A protein surface that mixes exposed tyrosines with charged side chains poses a double problem: a binder has to cover the aromatic rings while leaving nearby charges either a partner or access to water. The target here, a helix-turn-helix type 11 domain-containing protein from Cytophagia, offers such a surface to an antibody Fv. Every structure and binding outcome described here is computed rather than measured.

Target sequence: MEKQIERIERLHNLIRLKATGTPKECAEKLEISERQLYRLLDLMKELGAPVYYEVYYRAYCYEYEVEWSFGFKKLIKTY

Starting Fv: VH: EVQLVQSGAEVKKPGASVKVSCKASGYISSNSVIYWVRQAPGQGLEWIGEISFSEGEANFNEKFKSRATLTVDTSTSTAYLELSSLRSEDTAVYYCARYSSSGYWGQGTLVTVSS VL: DIQMTQSPSSLSASVGDRVTITCKASQNIYGLLAWFQQKPGKAPKGLIYSASWLVSGVPSRFSGSGSGTDFTLTISSLQPEDFATYYCQQSGDTPVTFGQGTKVEIK

Here is the predicted structure of the unmutated complex.
Amino acid sequence: MEKQIERIERLHNLIRLKATGTPKECAEKLEISERQLYRLLDLMKELGAPVYYEVYYRAYCYEYEVEWSFGFKKLIKTY
Amino acid sequence: EVQLVQSGAEVKKPGASVKVSCKASGYISSNSVIYWVRQAPGQGLEWIGEISFSEGEANFNEKFKSRATLTVDTSTSTAYLELSSLRSEDTAVYYCARYSSSGYWGQGTLVTVSS
Amino acid sequence: DIQMTQSPSSLSASVGDRVTITCKASQNIYGLLAWFQQKPGKAPKGLIYSASWLVSGVPSRFSGSGSGTDFTLTISSLQPEDFATYYCQQSGDTPVTFGQGTKVEIK
């Protein structure tokens, strides 16, 4: 569980910076198999990430800007 | 929502040039890349190249590199394909597209090259 | 260049049939495969990207699967509006290349 959260955070940062490289390069950077990478990307899609592969950048990109957060947020009441 | 609207059909003679426009409307993200693809009558699809609105730099299929020019005008959100030294085998419908999760394609521009 | 081979080149099927179209790449494309639908006189329309991710608004009867070099588009229950030509496309390496297409005709 903790390793998967760390992997999502690392992958998110690589994607938003257009720094994943190809699927092979991305898997190498994350120190996971290509199969594990595909499962991680599937999970991110299920979580609502607008990820796609962009040939121009040779990298995974987001279609629009997103924020990744994991954990509890303080509820702010407005009157 | 993005829409891609292309310029109208063209009829050209061998040796001439053609310039096809592709206007993008709606939301344009920082990853606004336009791809150019053509389809000859009764044939499959062939990738010509790509250009980014933000970078302005183009990449080409080697087959077209000597004859194709890709440009963008960010003020009008319009991409352009210019193909020079036209031959009869360049007769095709030319498409612009975005290969994002939405899969948007322009309506196509027929270019006919005949003597 | 990566060669993309679709099969069959054409097929006839009845409404309600399960239709399967295959696409083979000449080398590993790392799951970077898309499927498009094209009706006569119209621009292509995206169906599937990254092998198995459904484009927004595409009916759930369409699905994609596969990895490595072998990929499949499946229509679980063919509808009259599914009469079209289907293309696969790889983006694992440049130049981007397409399959030759599969024409689906409704009996």

Numbering is sequential along each chain. Binder residues carry the label VH or VL, and unlabelled residues belong to the target.

In the starting model, VH meets target Glu54, the loop from Val55 to Tyr57, and Glu63 and Tyr64. VL lies against the helices bearing Pro23, Tyr38, Asp42 and Lys45, and the strand containing Tyr52 and Tyr53. Each variant is made from the current lead, initially this Fv, and compared with it.

VH Y99F together with VL W53R comes out behind in the prediction. In CDR-L2, VL Trp53 rests against Leu41, Lys45 and Val51 and hydrogen-bonds to Asp42. Arginine keeps only the Lys45 contact and adds a salt bridge to Glu46. In CDR-H3, VH residue 99 only grazes Tyr52 with either ring. Losing the broad indole surface is a plausible cost, but the two edits cannot be judged separately. Neither is kept.

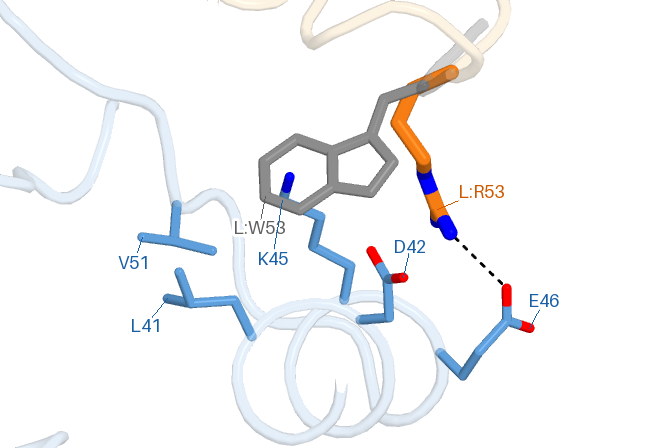
VL W53R beside Leu41, Asp42, Lys45, Glu46 and Val51, with the old side chain gray, the new one orange and target residues blue. Only one of the repeated predictions is pictured each time, with dashes for its possible hydrogen bonds; the text counts only contacts that most of the models share.

VH Y99D is strongly disfavored by the calculation and is dropped. The tyrosine makes only marginal contact with Tyr52, and the aspartate variant cannot be placed reliably on the target, so contacts do not explain the result. The ring may support CDR-H3 or the pairing of the two domains in a way that a small, charged side chain cannot.

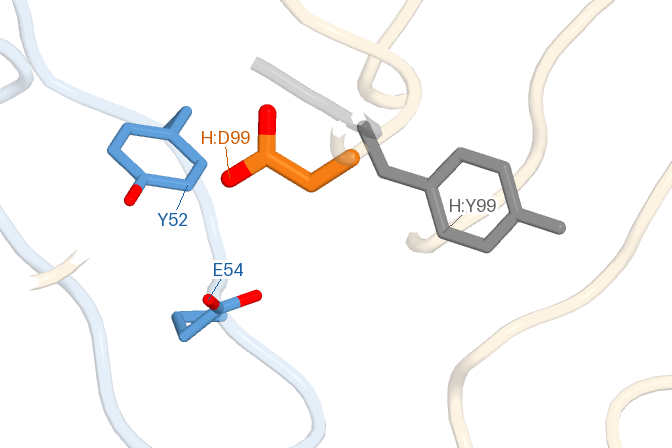
VH Y99D, with the variant laid onto the earlier design's pose, near target Tyr52 and Glu54.

The framework edit VL Y49W ranks worse, leaving the current lead unchanged. The tyrosine hydrogen-bonds to Lys45 and lies against Tyr52, whereas tryptophan finds no lasting contact. VL Tyr30 also shifts from Glu34 to Lys24. The larger ring, which lacks a hydroxyl, probably fits poorly between the target's helix and strand.

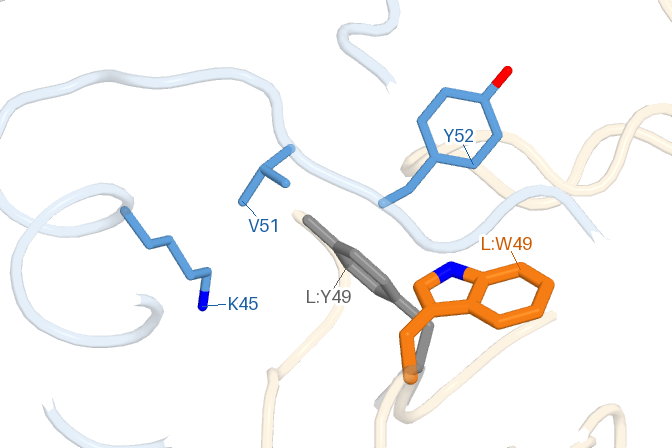
VL Y49W with target Lys45, Val51 and Tyr52.

With VH V33F, in CDR-H1, the modelled interface deteriorates. Phenylalanine retains valine's contacts with Glu54 and Tyr56 and also reaches Tyr57. Other contacts appear elsewhere, but VH Tyr35 loses Val55, and VH Glu50 and VH Ser52 lose Tyr56. The added bulk seems to disturb its neighbours' packing, so reaching more of the target need not help. Valine stays.

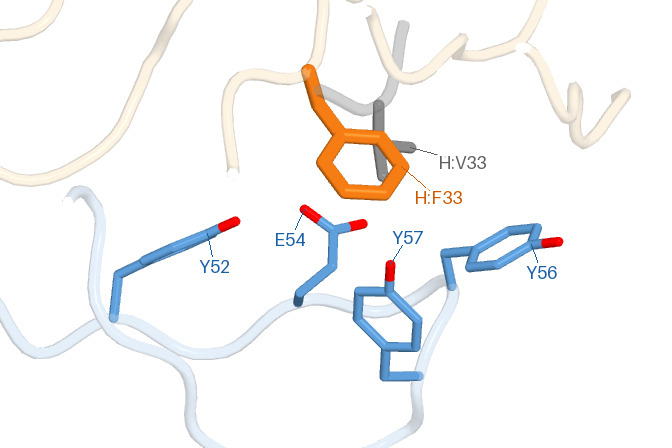
VH V33F with target Tyr52, Glu54, Tyr56 and Tyr57.

VH E50L, in CDR-H2, comes out ahead in the prediction and becomes the current lead. Both side chains touch Tyr56, but leucine offers the ring a nonpolar surface and removes a negative charge near Glu54, either of which could help. VH Glu55 gains a hydrogen bond to Tyr56, VH Glu57 trades its backbone hydrogen bond to that residue for packing, and VH Arg98 forms a salt bridge with Glu63. The contacts of VH Glu55 with Tyr57 and VL Val96 with Val55 lapse.

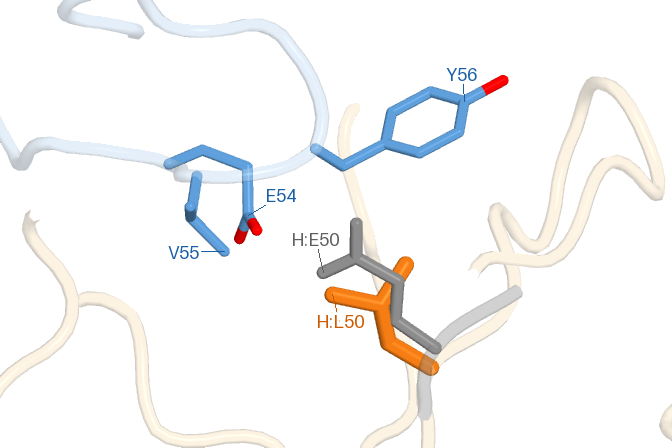
VH E50L with target Glu54, Val55 and Tyr56.

VL S91R, in CDR-L3, ranks about level with the current lead and is not adopted. Serine and arginine alike only brush Tyr53 and Val55, so the extra length and charge find no evident partner.

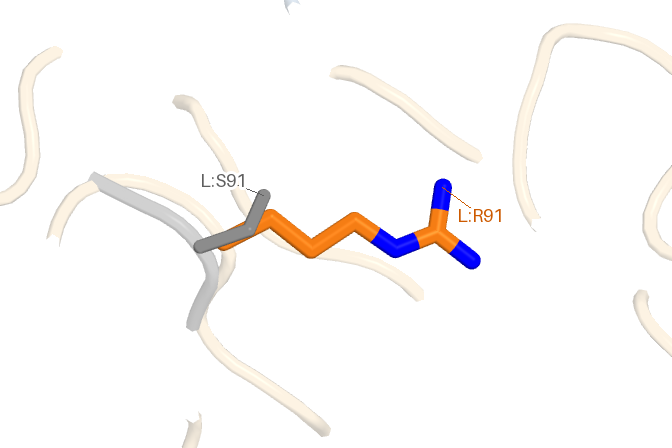
VL S91R, with no target residue close enough to be drawn.

The pair VH E57K and VL T94Y is favored by the calculation, and both edits are carried forward. The partners stay the same: Tyr56 for VH residue 57 in CDR-H2, and Val55 for VL residue 94 in CDR-L3. Tyrosine may cover the valine more fully than threonine does, while lysine may suit the face of an aromatic ring better than glutamate. Either edit, or both, could be responsible.

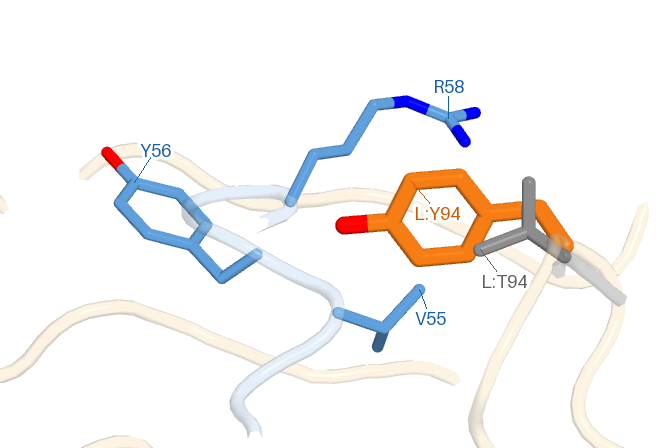
VL T94Y with target Val55, Tyr56 and Arg58.

VL S91R, made on this updated lead, again leaves the prediction essentially unchanged. Even with tyrosine nearby in the same loop, arginine has no more than serine's glancing contact with Tyr53 and Val55. Serine is retained.

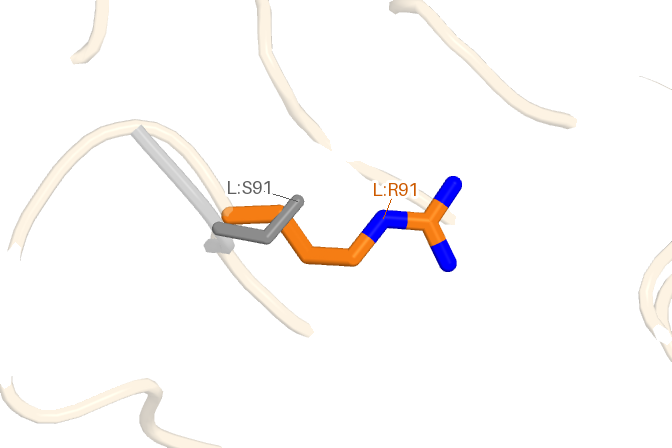
VL S91R on the updated lead, with no target residue near enough to be shown.

VH E55L, in CDR-H2, makes the Fv less likely to bind, by the model, and is discarded. Glutamate both touches Tyr56 and hydrogen-bonds to it, and leucine preserves only the packing. The missing hydrogen bond is the likely cost. The same substitution helps at VH position 50, where the glutamate has no such bond to lose, so two neighbours of one tyrosine can call for different chemistry.

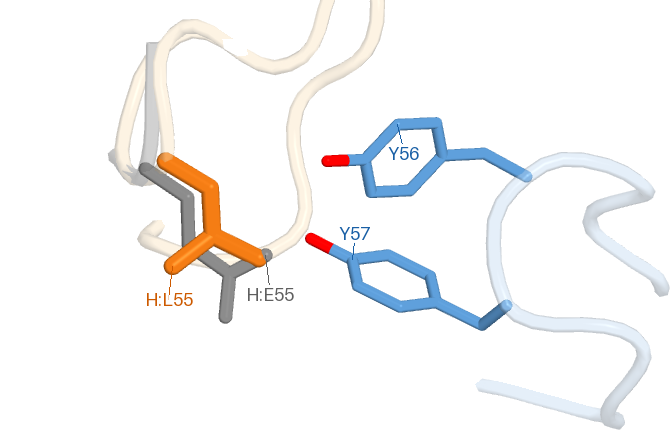
VH E55L with target Tyr56 and Tyr57.

Combining VH Y35A with VL L32Y ranks far worse, and neither edit is kept. In CDR-H1, VH Tyr35 hydrogen-bonds to Glu54 and lies against both it and Val55, all of which alanine gives up. In CDR-L1, tyrosine keeps the contacts of VL Leu32 with Pro23 and Tyr53 and adds packing and a hydrogen bond with Tyr60. Elsewhere, VH gains contacts with Tyr57, but VH Asn31 loses its bond to the Tyr62 backbone, VH Lys57 leaves Tyr56, and VL Tyr30 leaves Pro23. This variant alone cannot divide the cost between the edits.

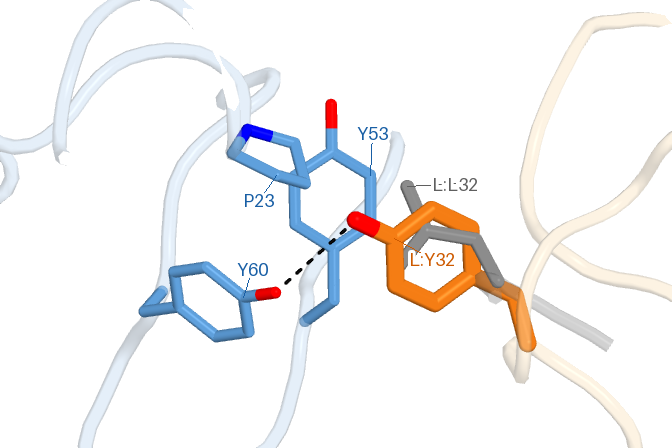
VL L32Y with target Pro23, Tyr53 and Tyr60.

VH Y35A on its own comes out behind in the prediction and is set aside. The Glu54 and Val55 contacts disappear again, as do the VH Asn31 bond to Tyr62 and the VH Lys57 packing. New hydrogen bonds from CDR-H2 to Tyr56 and Tyr57 evidently do not compensate. VH Tyr35 therefore matters in itself, probably because it serves an acid and a nonpolar neighbour at once. The steeper fall of the double variant suggests that VL L32Y adds a cost, at least in that combination.

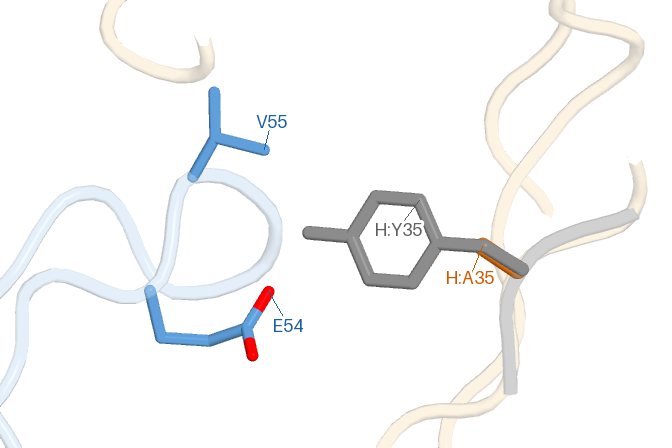
VH Y35A with target Glu54 and Val55.

With VL L32A, the modelled interface deteriorates sharply, so leucine remains. Alanine still touches Tyr53 but no longer reaches Pro23. VL Tyr49 also loses Lys45 and Tyr52, VL Tyr30 moves from Glu34 to Tyr53, and VL Trp53 picks up packing against Asp42 and Glu46. Leucine appears to fill the space between Pro23 and Tyr53 and thereby help seat the surrounding VL residues.

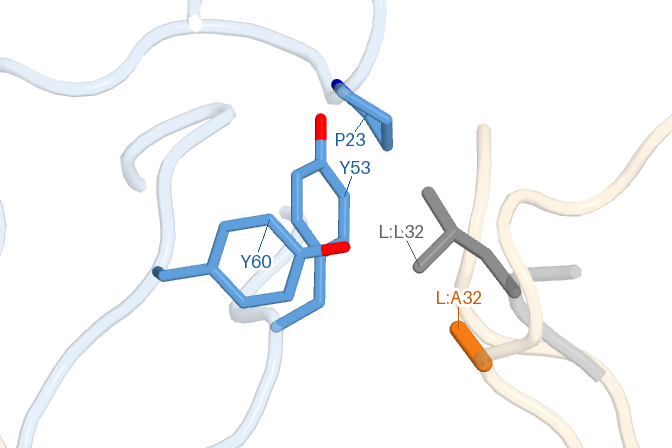
VL L32A with target Pro23, Tyr53 and Tyr60.

VH Y27P, in CDR-H1, makes little difference to the calculation and is not taken up. In the current lead the tyrosine only skims Glu63 and Tyr64. Proline makes no persistent contact, while VH Ser30 gains a backbone hydrogen bond to Tyr57. There seems to be little to lose at this position.

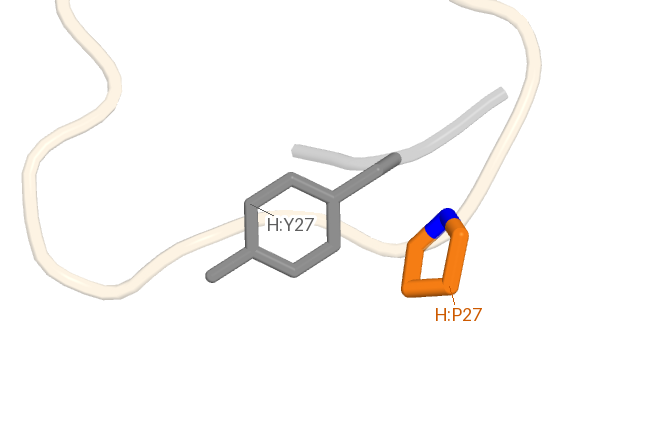
VH Y27P, with the old binder laid onto the new pose and no target residue close enough to be drawn.

VL G31R, in CDR-L1, makes the Fv more likely to bind, by the model, and joins the current lead. Glycine scarcely reaches Tyr38, whereas arginine lies against that ring and forms a salt bridge with Asp42, one helical turn along. VL Tyr30 also gains contact with Lys24. Arginine probably suits this spot because its long side chain can cover an aromatic surface while delivering a positive charge to the adjacent acid.

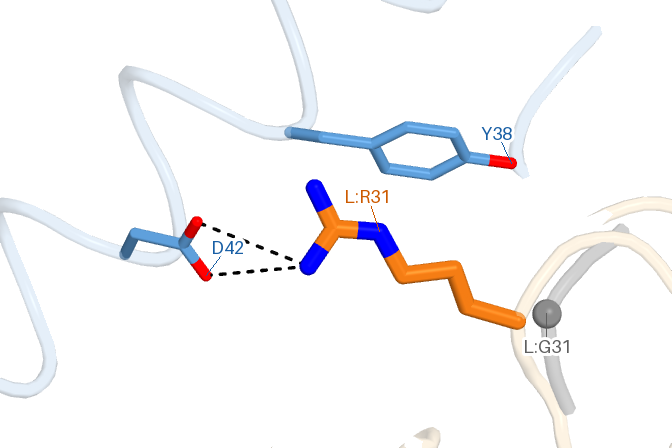
VL G31R with target Tyr38 and Asp42.

VH Y27I ranks about the same as the current lead, which keeps its tyrosine. That ring now rests against Tyr64, and isoleucine has no stable contact with the target. Together with the proline result, this suggests that the Tyr64 contact contributes little.

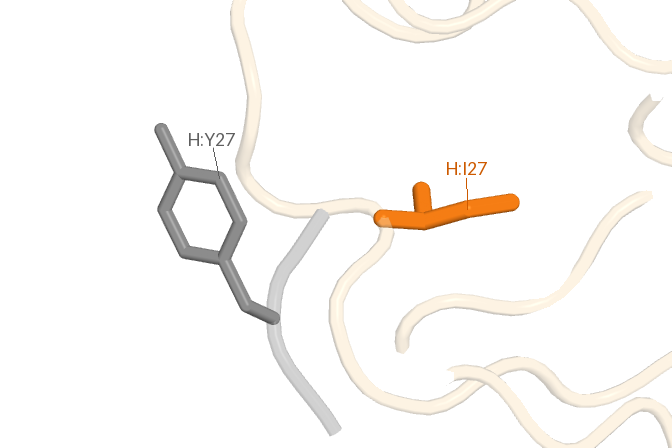
VH Y27I, with the old binder laid onto the new pose and no target residue near enough to be shown.

VL L32P is disfavored by the calculation and is not kept. Like alanine, proline holds on to Tyr53 but loses Pro23, and a new contact between VL Ser67 and Tyr38 does not make up the difference. Both shorter side chains point to the value of reaching Pro23, although proline may also alter the loop's backbone.

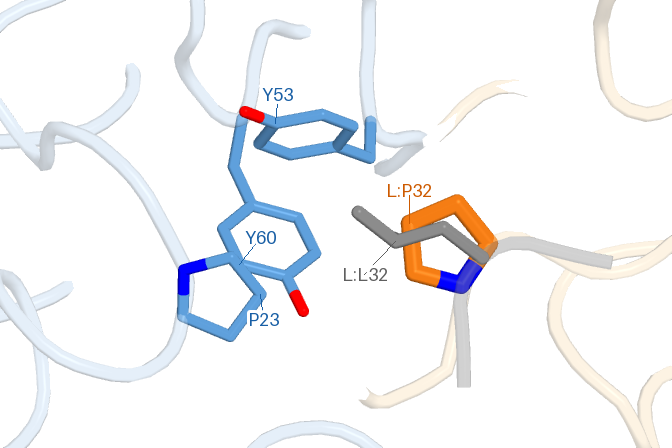
VL L32P with target Pro23, Tyr53 and Tyr60.

The best design overall carries VH E50L, VH E57K, VL G31R and VL T94Y. It ranks far better than the starting Fv, and its interface is predicted with confidence.

Final Fv: VH: EVQLVQSGAEVKKPGASVKVSCKASGYISSNSVIYWVRQAPGQGLEWIGLISFSEGKANFNEKFKSRATLTVDTSTSTAYLELSSLRSEDTAVYYCARYSSSGYWGQGTLVTVSS VL: DIQMTQSPSSLSASVGDRVTITCKASQNIYRLLAWFQQKPGKAPKGLIYSASWLVSGVPSRFSGSGSGTDFTLTISSLQPEDFATYYCQQSGDYPVTFGQGTKVEIK

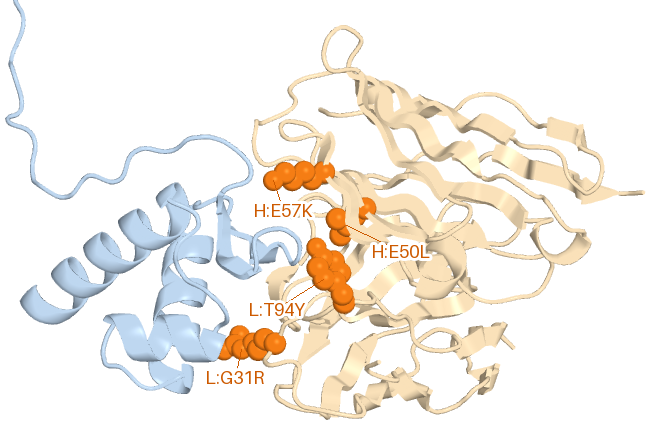
The whole final complex, with the target pale blue, the binder pale orange and the side chains that differ from the start as orange spheres.

On the VH side, the predictions favor nonpolar packing combined with specific hydrogen bonds around target Glu54, Val55 and Tyr56. That means a tyrosine at VH 35 to bond with Glu54, a compact valine at VH 33, leucine in place of an acid at VH 50, and a hydrogen-bonding glutamate at VH 55. VH Lys57 and VL Tyr94 are favored as a pair. In the final model, Glu63 is held by a salt bridge from VH Arg98 and hydrogen bonds from VH Ser100, VH Ser101 and VH Ser102, while VH Asn31 bonds to Lys18 and the Tyr62 backbone, though no edit tests these binder residues.

On the VL side, the predictions favor arginine at VL 31 to span Tyr38 and Asp42, leucine at VL 32 to bridge Pro23 and Tyr53, and tyrosine at VL 49 against Lys45 and Tyr52. Tryptophan at VL 53 also looks worth keeping, on the evidence of a paired edit. The calculations argue against shortening VL Leu32 or VH Tyr35, enlarging VH Val33 or VL Tyr49, and replacing VH Tyr99 with aspartate, however little of the target it touches. They are indifferent to the edits tried at VH 27 and VL 91. Overall, they favor side chains that match the chemistry of nearby target residues while leaving the main packing contacts in place.